Side-chain swaps in a minibinder against ATP synthase subunit F

The target is ATP synthase subunit F from Bacillota, or possibly one domain of it.

Target sequence: MRMFAVADEPDVLTGLRLSGIEGKLAADRKEAEVCVNEVEQNPQIAVLLITENCAAMIPETVKRLRLSSLNPLLVVIPGIAGSSRAKDSITGLIREAIGIKI

The binder is a helical miniprotein of 75 residues, starting as: SSRRFTERDLRRIVRDMLRAFRRFERGEISEEEFERSLIEIVQPIFGPGLPDWLAEYMIEAFAELDPGLFRALAQ

The site on the target includes nonpolar strand residues (Met3, Val47, Leu73, Val75), a helical stretch (Ile90, Thr91, Ile94, Ile98) and loops around Pro43 and Leu70. Every structure and outcome here is a computational prediction, and none is measured. Each candidate is made from and compared with the incumbent, the best design so far.

1. Q: What comes of histidine in place of Glu25 and aspartate in place of Glu35? Glu25 grazes target Ile100, while Glu35 rests on target Ile90 and hydrogen-bonds to Thr91.

A: The candidate scores about level with the starting design, which stays. The shorter Asp35 hardly reaches target Thr91 and His25 has no steady partner, suggesting that Glu35's hydrogen bonds are dispensable.

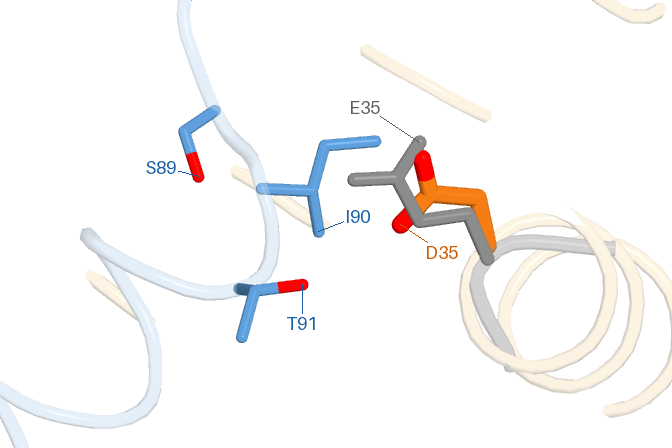
Aspartate in place of Glu35 near target Ile90 and Thr91, with the old side chain gray, the new orange and target residues blue. Dashes in these pictures mark polar contacts in a single prediction; the text goes by what most predictions agree on, which may be fewer bonds.

2. Q: What about glutamine in place of Glu7, which brushes target Leu70, and methionine in place of Ile59, which lies against target Ile90?

A: This scores about the same, and neither swap is kept. Gln7 settles against target Leu70, but Met59 loosens from Ile90 and binder Arg4 loses hydrogen bonds, so gains and losses may cancel.

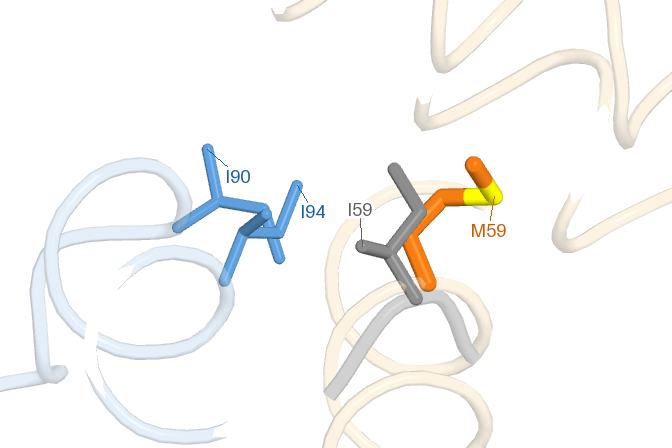
Methionine in place of Ile59, with target Ile90 and Ile94.

3. Q: How do methionine in place of Arg4 and tyrosine in place of Phe70 fare? Arg4 hydrogen-bonds to the target backbone at Val39, Glu40, Asn42 and Ile45; Phe70 meets target Ile94, Ala97 and Ile98.

A: They score roughly even with the incumbent and are dropped. Met4 still touches target Pro43 and Asn71, and Tyr70 retains Ala97 and Ile98. A new salt bridge between binder Glu25 and target Arg95 may offset the missing hydrogen bonds.

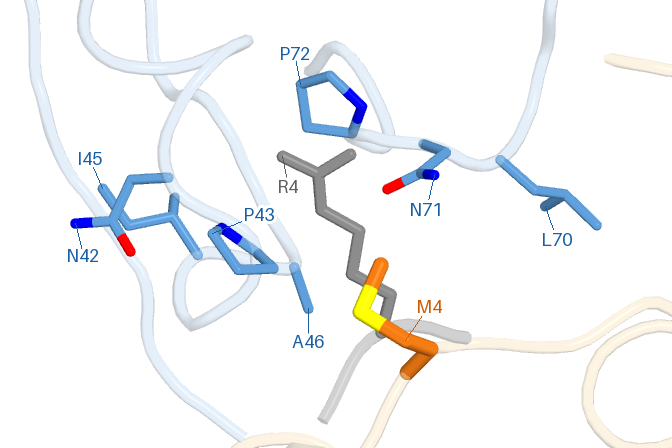
Methionine in place of Arg4, with target Asn42, Pro43 and Asn71.

4. Q: What follows from arginine in place of Leu50, which contacts target Met3, and valine in place of Tyr57, which covers target Ile77 and Pro78?

A: The candidate scores far below the incumbent and cannot be placed reliably on the target. A charge beside nonpolar target Met3 is a plausible cause, though the swaps are not tested separately.

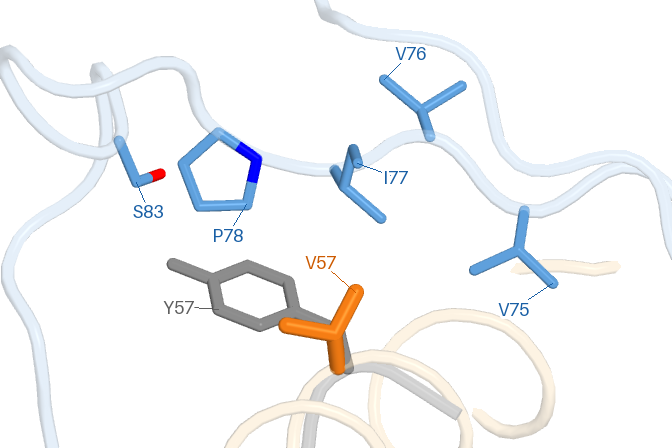
Valine in place of Tyr57, with target Ile77 and Pro78.

5. Q: What happens with tyrosine in place of Phe21 and valine in place of Pro51? Phe21 sits against target Ile94, Ile98 and Ile100; Pro51 skims target Ser19.

A: The pair scores far below the incumbent, leaving the binding geometry uncertain. A hydroxyl may be unwelcome among isoleucines, or losing proline may loosen the binder's loop.

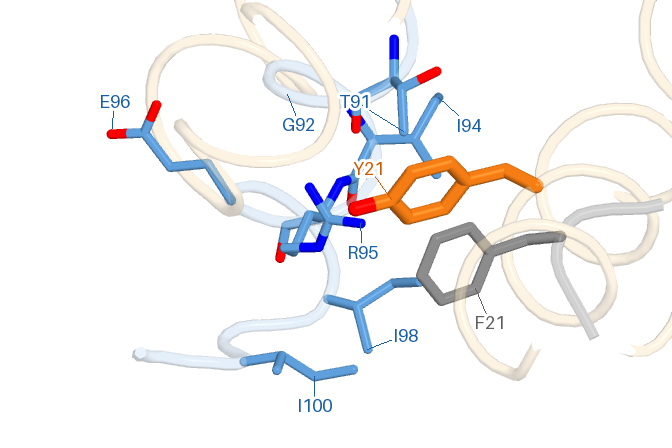
Tyrosine in place of Phe21, overlaid on the earlier pose beside target Ile94, Ile98 and Ile100.

6. Q: What about glutamine in place of Glu31, which hydrogen-bonds to target Thr91, and valine in place of Ile59, which touches target Ile90?

A: They score about level, so the incumbent stays. Gln31 meets target Thr91 without the hydrogen bond and Val59 still reaches Ile90, so these conservative swaps apparently preserve enough packing.

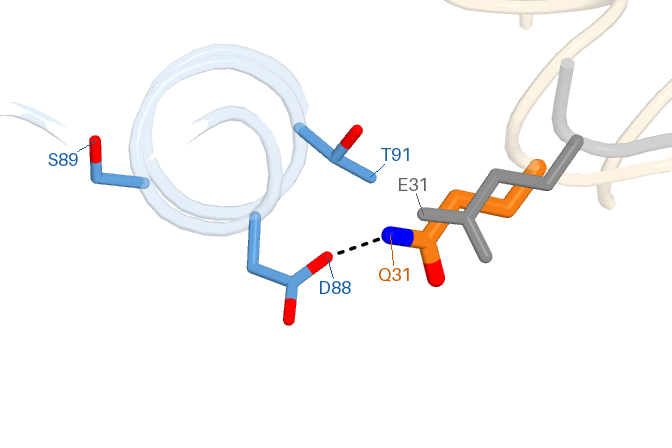
Glutamine in place of Glu31, with target Asp88, Ser89 and Thr91.

7. Q: How do glutamate in place of Phe46 and serine in place of Leu65 fare? Phe46 lies on target Met1, Met3 and Val47, and Leu65 on target Ser69, Leu70 and Leu73.

A: Together they score far below the incumbent, and no dependable arrangement emerges. Both put polar groups against largely greasy surface, which probably costs hydrophobic packing.

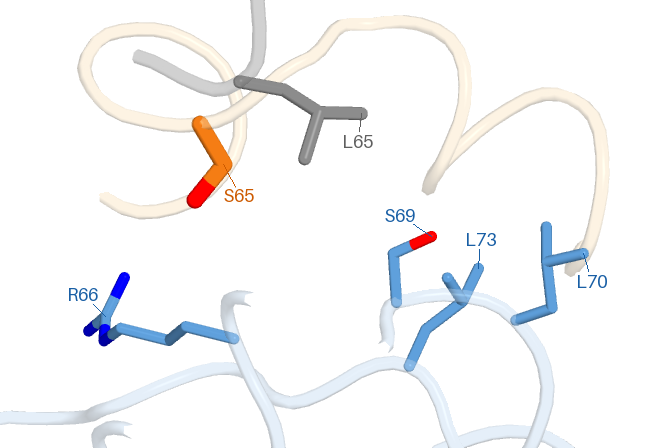
Serine in place of Leu65, with target Ser69, Leu70 and Leu73.

8. Q: What comes of glutamate in place of Asp9, which grazes target Met1, and leucine in place of Phe34, which contacts target Thr91 and Ile94?

A: This candidate scores above the incumbent and replaces it, carrying both swaps forward. Glu9 has no steady partner and Leu34 only brushes target Thr91, so their own contacts do not explain the gain. The binder may settle differently, since its Arg4 now reaches target Pro72 and the backbone of Leu70.

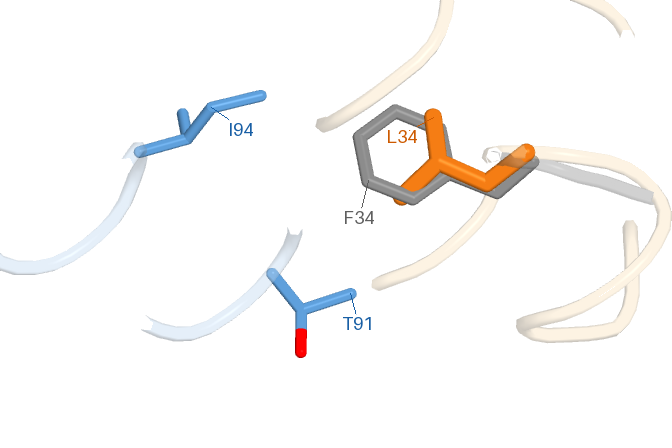
Leucine in place of Phe34, with target Thr91 and Ile94.

9. Q: What happens with tyrosine in place of Met58, which rests on target Val75, and lysine in place of Arg71, which rests on target Ile98?

A: The result scores far below the new incumbent. Tyr58 spreads across target Met3, Val47, Leu49 and Val75, while Lys71 scarcely reaches Ile98. Despite its wider contact, a rigid ring with a hydroxyl may suit this nonpolar patch less than flexible methionine, though the lysine could also contribute.

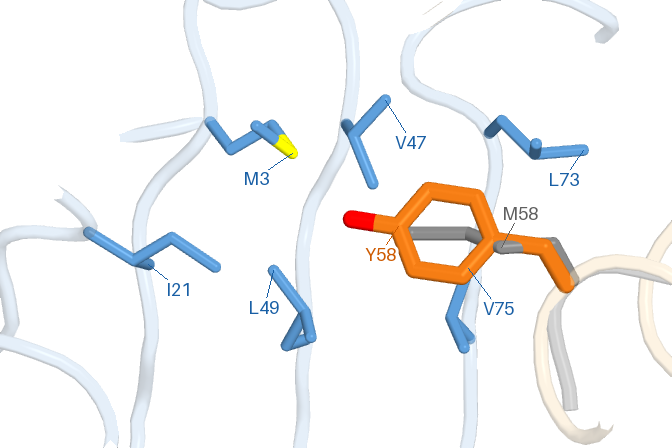
Tyrosine in place of Met58, with target Met3, Val47, Leu49 and Val75.

10. Q: What about alanine in place of Tyr57 and phenylalanine in place of Asp66? Tyr57 covers target Ile77 and Pro78; Asp66 touches target Leu67 and shares a backbone hydrogen bond with target Arg66.

A: The candidate scores on a par with the incumbent and is not kept. Ala57 makes little contact, but Phe66 lies against target Ser69, Leu70 and Leu73, perhaps repaying the lost aromatic packing.

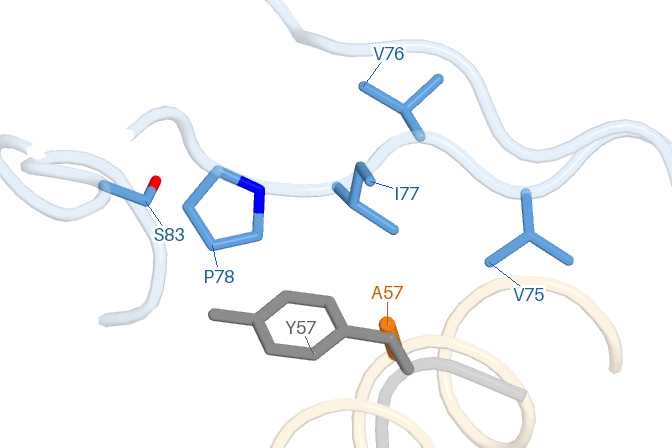
Alanine in place of Tyr57, with target Val75, Ile77 and Pro78.

11. Q: How do phenylalanine in place of Leu10 and histidine in place of Ile45 fare? Leu10 meets target Ser69, and binder Ile45 skims target Met1.

A: They score above the incumbent, and both are carried forward. Phe10 adds target Leu73 to its contact with Ser69, while His45 remains marginal. The larger ring plausibly fills space beside the target strand, although its effect is not isolated.

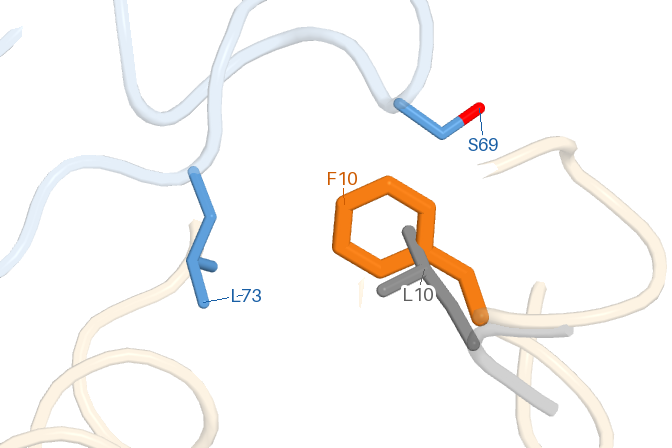
Phenylalanine in place of Leu10, with target Ser69 and Leu73.

12. Q: What follows from glutamine in place of Leu65 and arginine in place of Asp66? Both old residues now engage target Arg66, by packing and a backbone hydrogen bond respectively.

A: This scores below the incumbent. Gln65 gains a hydrogen bond to the backbone of target Leu74, but the new arginine only grazes target Ser69. Repulsion from target Arg66 may displace the binder's loop.

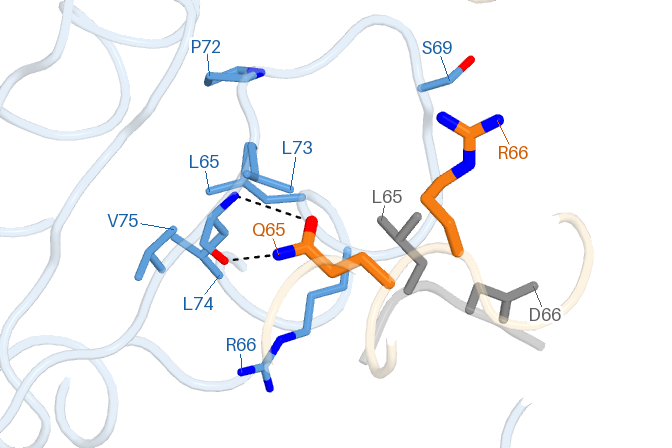
Glutamine in place of Leu65 and arginine in place of Asp66, with target Arg66, Ser69 and Leu74.

13. Q: What about arginine in place of both Glu64 and Asp66, which each contact target Arg66?

A: The candidate scores far below the incumbent. Binder Arg64 lands near positively charged target Arg85, and binder position 66 loses steady contact. Reversing two negative charges beside target arginines probably creates repulsion.

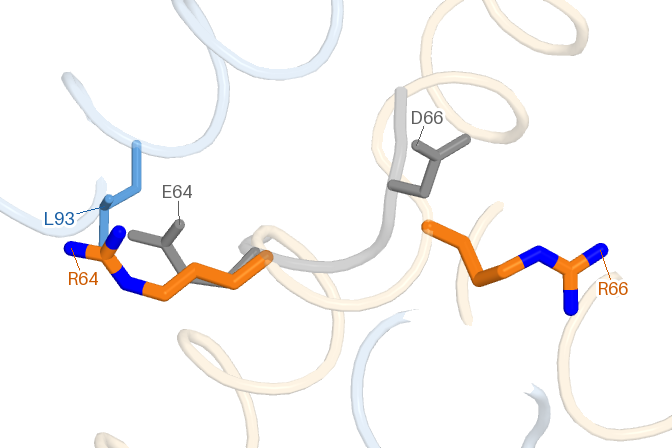
Arginine in place of Glu64 and Asp66, with target Leu93 and the old binder overlaid on the new pose.

14. Q: What comes of arginine in place of Asp66 with glutamate in place of Ala72? Asp66 engages target Arg66 and Leu67; Ala72 has no steady target partner.

A: The pair scores below the incumbent. The arginine lies against target Ser69 without the former backbone hydrogen bond. Glu72 stays off the interface, making the charge reversal the likelier cause.

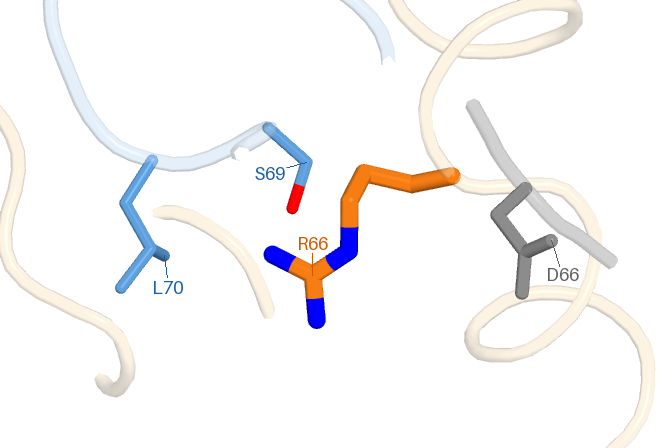
Arginine in place of Asp66 near target Ser69 and Leu70, with the old binder overlaid on the new pose.

15. Q: What happens with glutamine in place of Glu60 and valine in place of Arg71? Glu60 forms a salt bridge with target Arg85 and touches Leu93; Arg71 now lacks a steady contact.

A: The result scores far below the incumbent. Gln60 keeps target Leu93 and Val71 reaches Ile98, but the salt bridge disappears and the binder shifts, breaking hydrogen bonds from its Arg4. That charge pair may help hold the orientation.

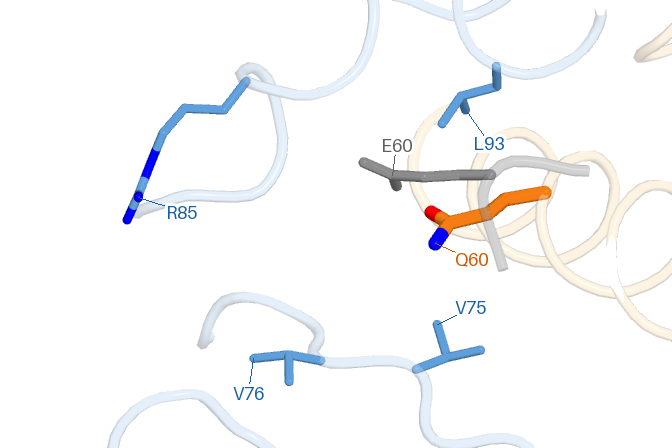
Glutamine in place of Glu60, with target Arg85 and Leu93.

16. Q: How do arginine in place of Glu64 and glutamine in place of Leu65 fare? Both old residues lean on target Arg66.

A: They score below the incumbent. Gln65 hydrogen-bonds to the target backbone at Leu65, Ser69, Pro72 and Leu74, but binder Arg64 sits close to target Arg66 and Arg85. Repulsion seems to outweigh the added bonds.

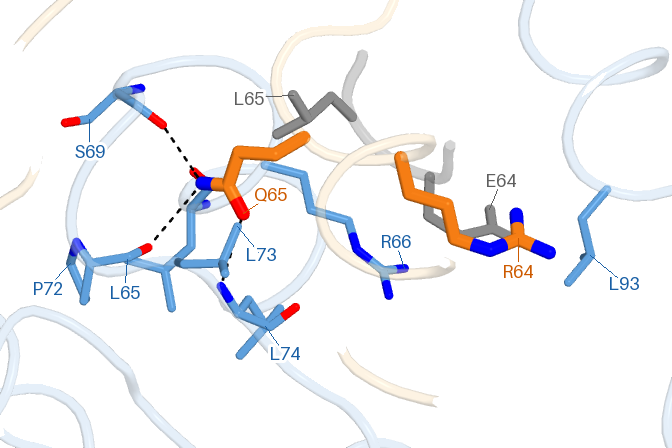
Arginine in place of Glu64 and glutamine in place of Leu65, with target Arg66, Pro72 and Leu74.

17. Q: What about lysine in place of Arg4 and alanine in place of Glu64? Arg4 hydrogen-bonds to the target backbone at Val39, Glu40, Asn42, Ile45 and Leu70; Glu64 touches target Arg66.

A: This candidate scores far below the incumbent. The binder moves, leaving Lys4 beside like-charged target Arg2 and Ala64 on target Leu73. Lysine probably cannot reproduce arginine's spread of hydrogen bonds, but methionine is tolerated here in the starting design, so losing Glu64 may matter too.

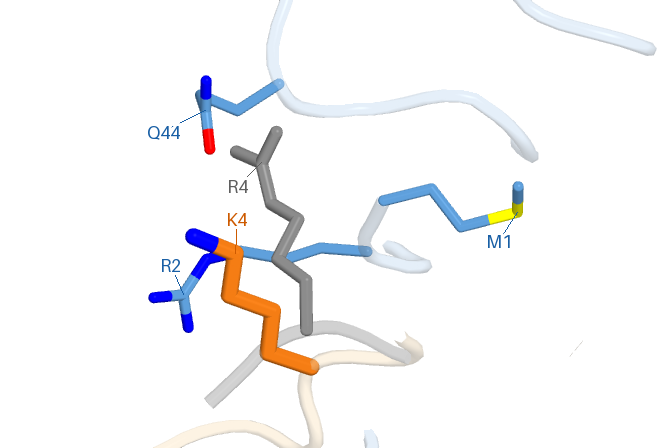
Lysine in place of Arg4 near target Met1, Arg2 and Gln44, with the old binder overlaid on the new pose.

The best design is candidate 11, which scores far above the start and has a confidently predicted interface. Its new residues are Glu9, Phe10, Leu34 and His45.

Final sequence: SSRRFTEREFRRIVRDMLRAFRRFERGEISEEELERSLIEIVQPHFGPGLPDWLAEYMIEAFAELDPGLFRALAQ

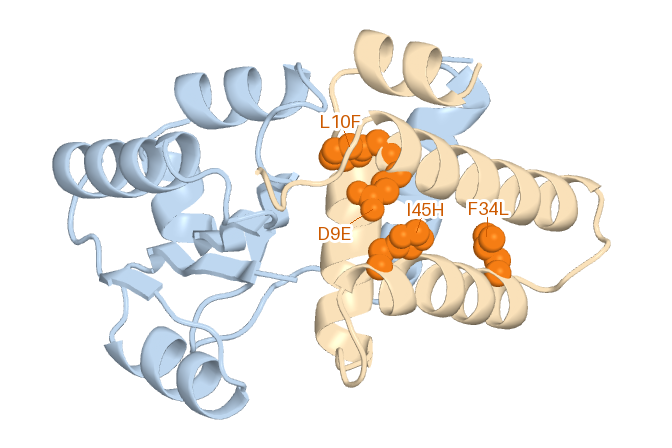
The final complex, with the target pale blue, the binder pale orange and changed side chains as orange spheres.

The predictions favor nonpolar binder side chains on the target's strands: Phe46 and Met58 around target Met3, and Phe10 against target Leu73. Binder Phe21 likewise covers target Ile94 and Ile98, while leucine suffices at binder position 34. They also favor acidic residues at binder positions 60, 64 and 66, near target Arg66 and Arg85, and keeping binder Arg4 against the target backbone. Binder positions 31, 35 and 59 appear to tolerate conservative swaps.

Because the swaps come in pairs, these assignments remain inferences. For predicted binding, avoid polar or charged groups on the hydrophobic patches and positive charge near the target's arginines, even when a candidate adds contacts elsewhere.